Substitutions in a minibinder against a CopG domain protein

The target is the ribbon-helix-helix protein CopG domain-containing protein from Enterobacterales.

Target sequence: MIAVSLPDDLLAKLDDVVAKTGKKRSYLIRESLSIYLESIEHMNTDKKVELKTSKPFYETLIEEFKESTELVTDARKSPFTMFSDNGKLYVLNAKGNTRALDESSVNKFFDAFKATGSASPISYHDITFNSSYLLAALKNLMEREAL

Starting binder sequence: SEERARKHAYYKKEIPAQAAKIEAMKATIVSYINIFLSGKGMSKKDRQEVFDRILKMTADAQKEKVKFEDLEEDAN

A model of the two together, with the target as the first chain:
Amino acid sequence: MIAVSLPDDLLAKLDDVVAKTGKKRSYLIRESLSIYLESIEHMNTDKKVELKTSKPFYETLIEEFKESTELVTDARKSPFTMFSDNGKLYVLNAKGNTRALDESSVNKFFDAFKATGSASPISYHDITFNSSYLLAALKNLMEREAL
Amino acid sequence: SEERARKHAYYKKEIPAQAAKIEAMKATIVSYINIFLSGKGMSKKDRQEVFDRILKMTADAQKEKVKFEDLEEDAN
């Protein structure tokens, strides 16, 4: 939350919507503030969260997704399944295509995430085309405290 | 195959272009938020118009993020 006071009528509208319904307007306010805060800090405060990663991220994903797990992308809310098989990591996307995730790219993605804390797939476009899936998996592992 | 290689080359170009578009939109949104927070010399009506503009640009950026995911999903 921004530490700046909003005009009273805007604050009342925001509180009402956020507290009760999760309307699109309140989502857009939160998203615009997230964009702004990222630009000011240059670093996401979430990167200060202690991570348990003594092993490569690819290995972590293989271990944590031995059971096929359905996840959802952030922007499109597109379902996909992550699973490992025979020591290799895969995504089954909403179109029914199975993608093998490259170990080097997955580990480089995580190194970049540790450096910036960015939850935005566009921050990783030069590393991998699978950043939306990897961010969803990362969020899932953080929620289960497996990182 | 040559078709797969052409498809991959297409997305390898389009994905960074879409990322750059979204980054430019985010920079514009930040600029408007700074204008809104400064509030200098602005009527209440002008502040509301800037606020509404921020929300519209954020909605547009969200649509472009959806397109970015579509591009990544279609890259094969």

All structures and binding effects described here are computed, not measured.

What happens when the starting binder takes Lys26 to Phe, Asn34 to Val and Asp70 to Gln?

Prediction: Modelled affinity stays about the same. The first helix gains hydrophobic side chains and the second loses a charge, but neither design can be placed reliably on the target, so there are no contacts to compare. The starting design remains the incumbent, the best design so far and the basis for the next variant.

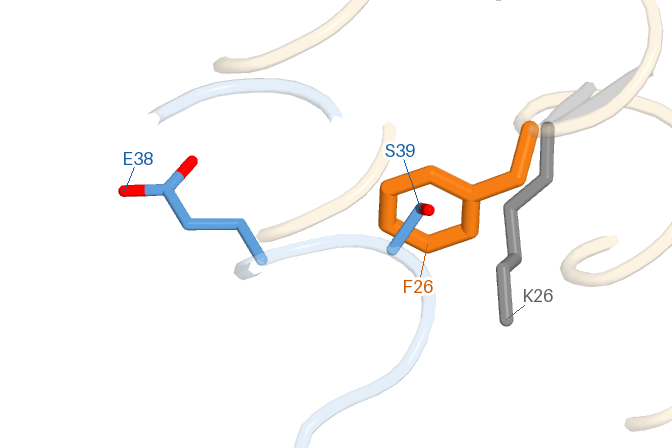
Lys26 to Phe near target Glu38 and Ser39, with the old binder laid onto the new pose, the old side chain gray, the new one orange and target residues blue. In every panel, a dashed line is a polar contact in that particular model; a bond that most other predictions lack is treated as absent in the text.

What does Lys65 to Tyr do in the binder's second helix?

Prediction: There is a predicted gain in affinity. The binder now has a defined placement, in which Tyr65 hydrogen-bonds to target Ser120 and rests against Pro121 and Ile122. A rigid ring with a hydroxyl probably suits this nonpolar patch and its polar edge better than a flexible, charged lysine. This variant becomes the incumbent.

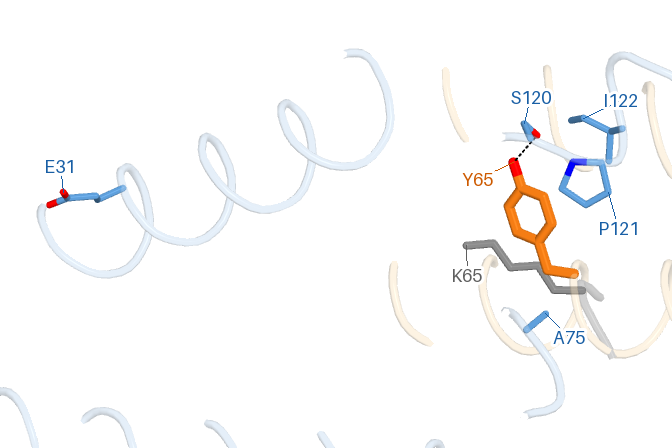
Lys65 to Tyr, with target Ser120, Pro121 and Ile122.

How does Glu72 to Ile, near the end of that helix, fare?

Prediction: Computed affinity decreases sharply. Glu72 lies against target Phe129, whereas with isoleucine the binder has no dependable placement. Although an aromatic neighbor might seem to invite a hydrophobic residue, a branched side chain without hydrogen-bonding groups appears to fit poorly here. Glu72 stays.

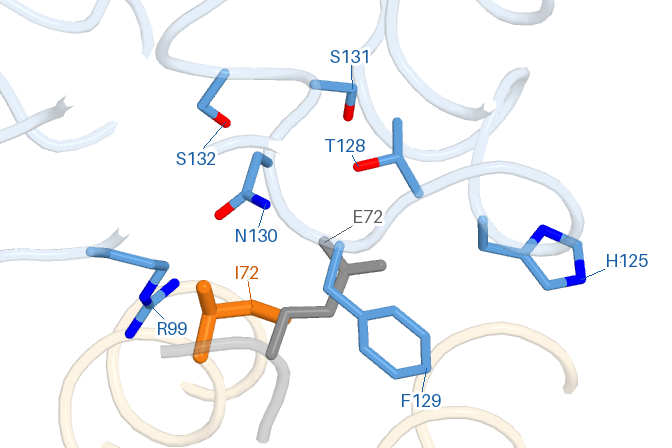
Glu72 to Ile, with target Arg99, Phe129, Ser131 and Ser132.

What follows from Glu23 to Asp, Leu37 to Gln and Phe51 to His together?

Prediction: Expected affinity is essentially unchanged. In the first helix, the shorter Asp23 only grazes target Ile122, which Glu23 leans on, and Gln37 keeps the leucine's contact with target Arg30. In the second, position 51 trades target Leu14 for Ile29. The binder also shifts, so these differences may not be purely local. The incumbent stands.

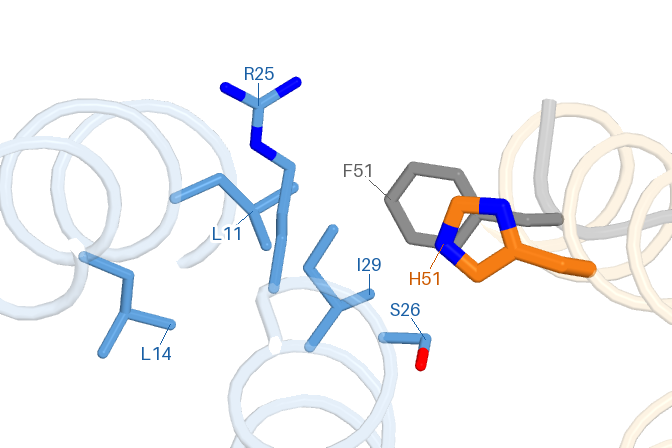
Phe51 to His, with target Leu14, Arg25 and Ile29.

What if Ile22 to Trp is paired with Phe51 to Tyr?

Prediction: The result is a large predicted loss. In the incumbent, Ile22 meets target Ile122 and Phe51 meets target Leu14; the variant's position is uncertain. Tryptophan may be too bulky for the contact between the isoleucines, or the added hydroxyl may suit a nonpolar spot badly. The effects cannot be separated, and neither substitution is kept.

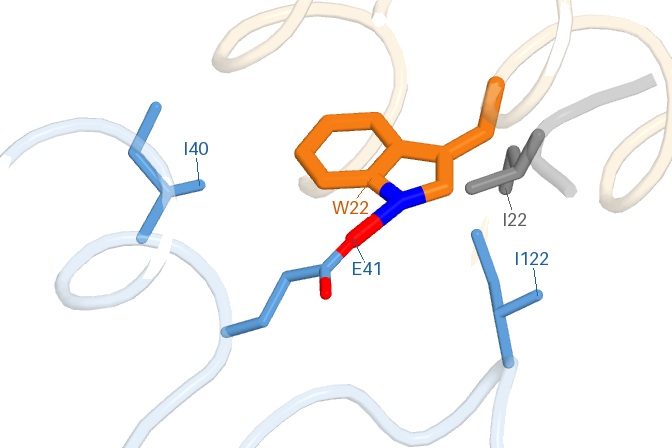
Ile22 to Trp, with target Ile40, Glu41 and Ile122.

How does the binder respond to Ala19 to Glu in its first helix?

Prediction: Modelled affinity decreases greatly. Ala19 nestles against target Ile122 and His125, and no convincing complex emerges with glutamate. A space suited to a methyl group probably cannot take a longer, charged side chain. Ala19 is retained.

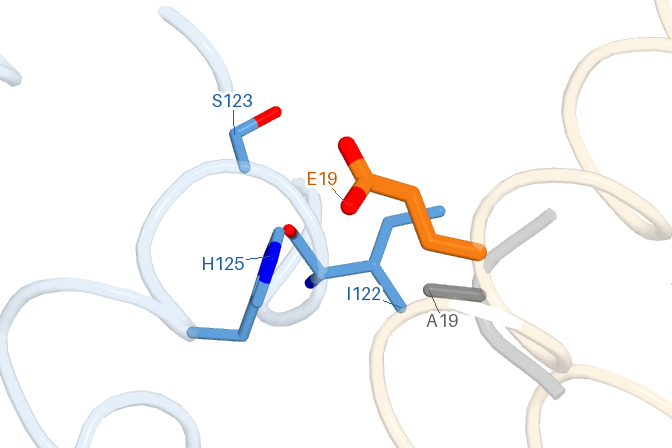
Ala19 to Glu, with target Ile122, Ser123 and His125.

What does the charge reversal Glu73 to Lys do in the second helix?

Prediction: It brings a large predicted loss. Glu73 lies alongside target Lys95, and its backbone hydrogen-bonds to target Arg99. With lysine, the binder's placement becomes unreliable, plausibly because these positive neighbors repel it. The substitution is dropped.

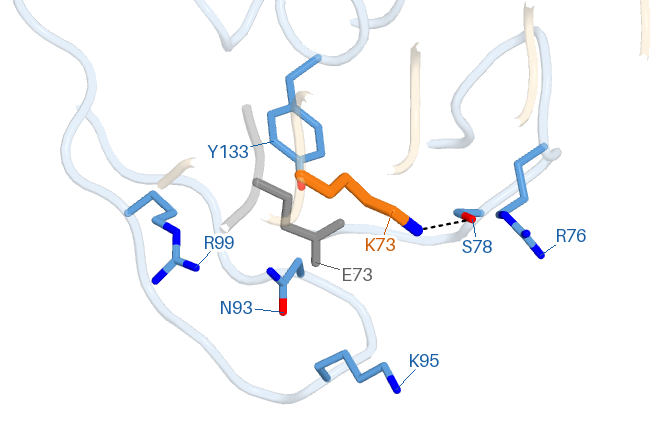
Glu73 to Lys, with target Arg76, Lys95 and Arg99.

What comes of Ile54 to Leu with Glu72 to Arg, both in the second helix?

Prediction: Computed affinity decreases steeply. Ile54 has no consistent target partner, Glu72 touches target Phe129, and the variant cannot be positioned with confidence. The charge reversal is the likelier cause, though the conservative substitution could disturb the binder's own packing. The incumbent is unchanged.

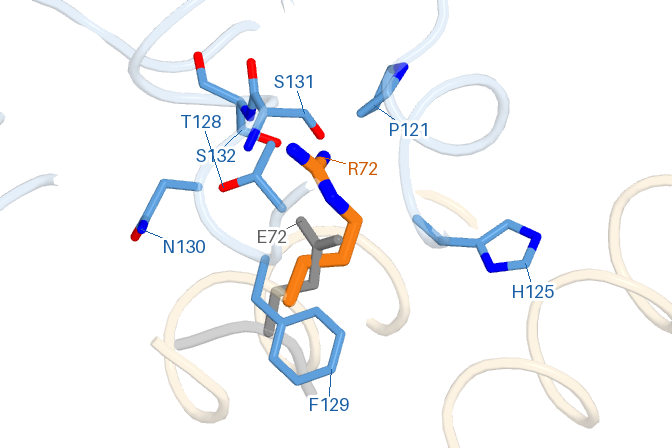
Glu72 to Arg near target His125, Phe129 and Ser132, with the variant laid onto the earlier design's pose.

And Gln48 to Glu, Phe51 to Leu and Thr58 to Val, along the same helix?

Prediction: There is no clear predicted gain or loss. Position 48 has no lasting target contact in either form. Leu51 gives up the phenylalanine's contact with target Leu14, while Val58 reaches target Tyr36, which threonine does not. These nonpolar changes may cancel, or each may matter little. None is carried forward.

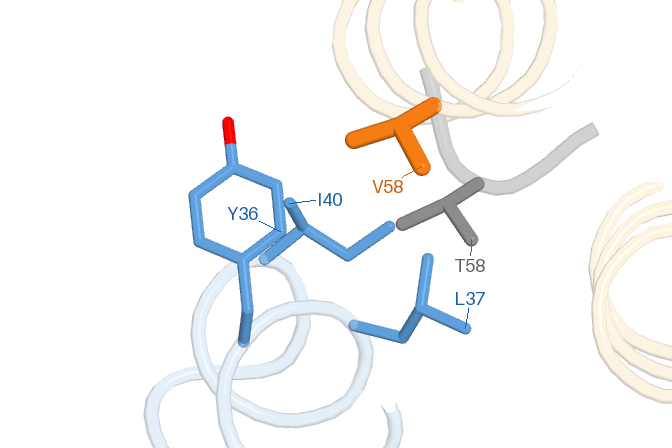
Thr58 to Val, with target Tyr36, Leu37 and Ile40.

What is the effect of Phe36 to Tyr with Glu72 to Phe in the binder?

Prediction: A large predicted loss follows. Binder Phe36, in the first helix, does not consistently touch the target. Position 72 adjoins target Phe129, yet the variant with a ring there has no trustworthy placement. This echoes the isoleucine result, although Tyr36 may contribute. Both substitutions are discarded.

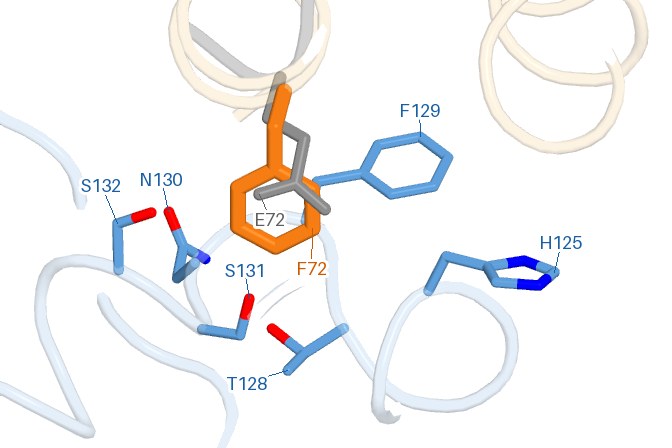
Glu72 to Phe near target Phe129, Ser131 and Ser132, with the variant laid onto the earlier design's pose.

How do Glu72 to Gln and, in the binder's terminal loop, Ala75 to Tyr fare together?

Prediction: Modelled affinity increases. Gln72 keeps the contact with target Phe129 and hydrogen-bonds to Ser131, Ser132 and the backbone of Phe129 and Ser132. Tyr75 lies against Phe129, as alanine does, and the binder backbone at both positions bonds to target Arg99.

Unlike glutamate, glutamine can donate hydrogen bonds as well as accept them, which may suit this polar site, but the larger surface of Tyr75 could also contribute. Elsewhere, binder Lys12, Ile33 and Leu37 gain contacts with target Phe129, Ser32 and Tyr36, respectively. Binder Pro16 and Phe68 ease away from target His125, and Glu69 from target Thr73. This variant is the new incumbent.

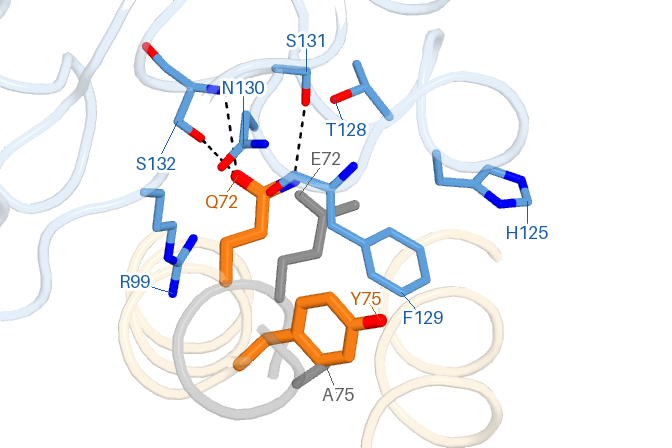
Glu72 to Gln and Ala75 to Tyr, with target Arg99, Phe129, Ser131 and Ser132.

What happens with Pro16 to Gly, Glu23 to Ser and Phe36 to Trp in the first helix?

Prediction: The predicted gain is large. Contacts at these positions do little to explain it: Gly16, like proline, only brushes target His125, Ser23 has less contact with target Ile122 than glutamate, and Trp36 just reaches target Leu10 and Leu14, where phenylalanine has no regular partner.

Elsewhere, binder His8 and Tyr11 settle against target Phe129 and Phe68 returns to target His125, while Asp70 loses a salt bridge to target Lys95. Removing a proline may let the helix seat better, but no substitution is tested alone. All three pass into the incumbent.

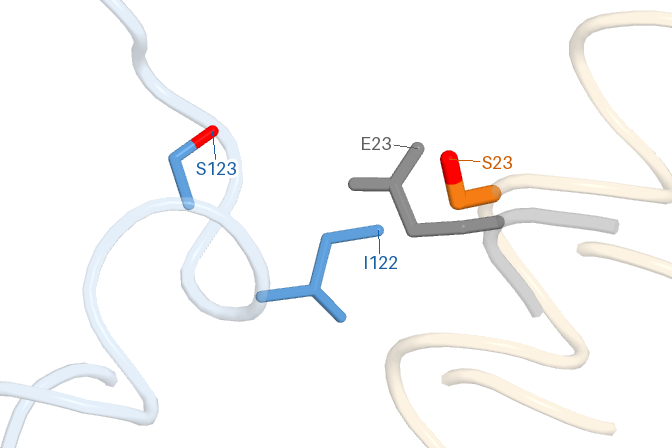
Glu23 to Ser, with target Ile122 and Ser123.

What does Glu14 to Lys do in the same helix?

Prediction: Expected affinity holds about level. Neither side chain engages the target, which probably explains why the reversed charge is tolerated. The incumbent keeps Glu14.

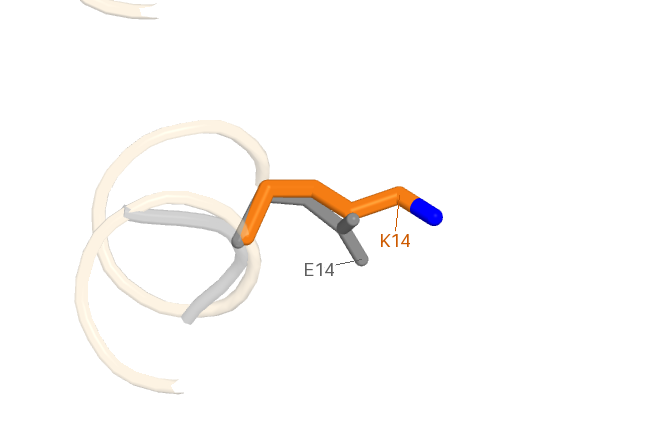
Glu14 to Lys, with no target residue near enough to be drawn.

What about Phe51 to Ser in the second helix?

Prediction: Computed affinity hardly moves. Phe51 sits against target Val17 and Ile29, whereas serine merely skims target Arg25. Together with the histidine and leucine variants, this suggests that the ring's packing is dispensable. The substitution is not adopted.

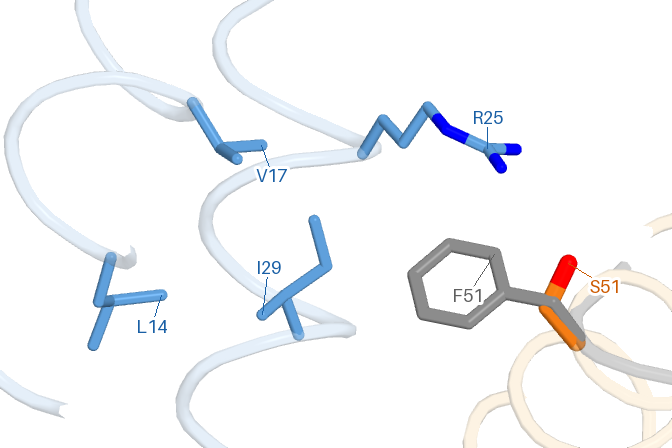
Phe51 to Ser, with target Val17, Arg25 and Ile29.

How does Asp70 to Arg combined with Gln72 to Ser turn out?

Prediction: Modelled affinity decreases sharply. Asp70 forms a salt bridge with target Arg76, while Arg70 puts a like charge against it. Ser72 retains the backbone bond to target Arg99 but loses the glutamine's contacts with Phe129, Ser131 and Ser132, presumably for lack of reach. Either substitution could account for the loss. Binder Gln62 gains a hydrogen bond to target Tyr27, but Val30, Phe51 and Glu69 part from target Ile35, Val17 and Ala75, respectively. The incumbent stays.

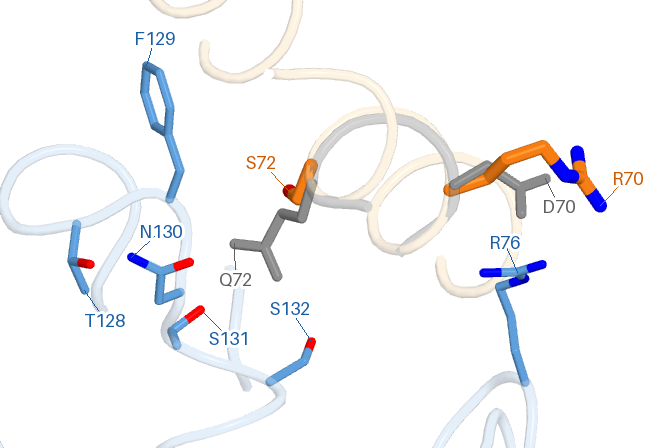
Gln72 to Ser and Asp70 to Arg, with target Arg76, Phe129, Ser131 and Ser132.

What results from Asn34 to Gly in the first helix, with Leu55 to Phe and Ala59 to Gly in the second?

Prediction: The variant shows a large predicted loss. Asn34 hydrogen-bonds to target Tyr36, Leu55 rests on target Leu28 and Ile29, and Ala59 touches Leu28; none of their replacements holds a contact. The binder shifts, its Asn76 reaching target Arg99 and Asn130 while Lys26 and Ile29 leave target Ile35 and Lys26 loses its salt bridge to target Glu38. The glycines may loosen the helices and phenylalanine may fit badly, but their shares are unknown. None is kept.

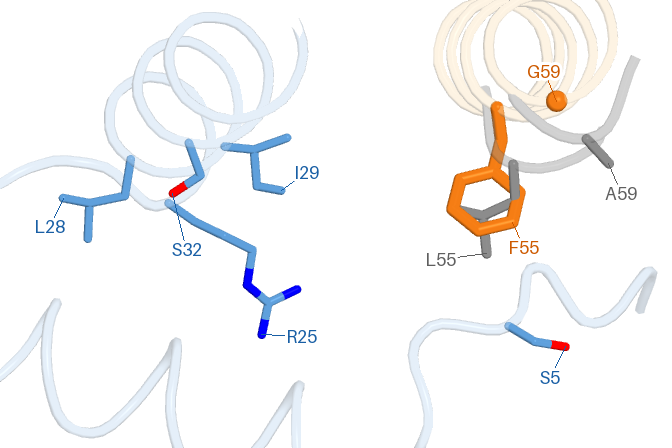
Leu55 to Phe and Ala59 to Gly, with target Leu28, Ile29 and Ser32.

The best design overall carries Pro16 to Gly, Glu23 to Ser, Phe36 to Trp, Lys65 to Tyr, Glu72 to Gln and Ala75 to Tyr. It has a confidently modelled interface and a large predicted gain over the start.

Final binder sequence: SEERARKHAYYKKEIGAQAAKISAMKATIVSYINIWLSGKGMSKKDRQEVFDRILKMTADAQKEYVKFEDLQEDYN

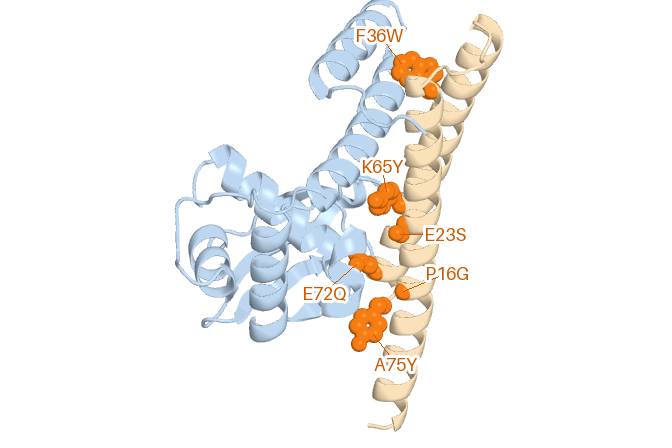
The final complex, with the target pale blue, the binder pale orange and side chains that differ from the start as orange spheres.

The predictions favor a binder that covers target Pro121, Ile122 and His125, using tyrosine at 65 and a small alanine at 19, with the nonpolar Ile22 and Phe68 alongside. Around target Phe129, they favor the hydrogen-bonding amide of Gln72 together with Tyr75. Binder His8 and Tyr11 join that patch when Gly16, Ser23 and Trp36 arrive as a set. Acidic residues at 70, 73 and 74 complement target Arg76 and Lys95. Along the target's helical surface from Leu28 to Ser39, the favored design offers aliphatic side chains at 29, 30, 33, 37, 55 and 59, with polar contacts from Lys26 and Asn34. Binder positions 14 and 51 appear tolerant.

The predictions disfavor glutamate at 19, isoleucine at 72 and lysine at 73, each tested alone. Less certainly, because the substitutions come in groups, they argue against tryptophan at 22, arginine at 70, arginine, phenylalanine or serine at 72, and glycines at 34 and 59 combined with phenylalanine at 55.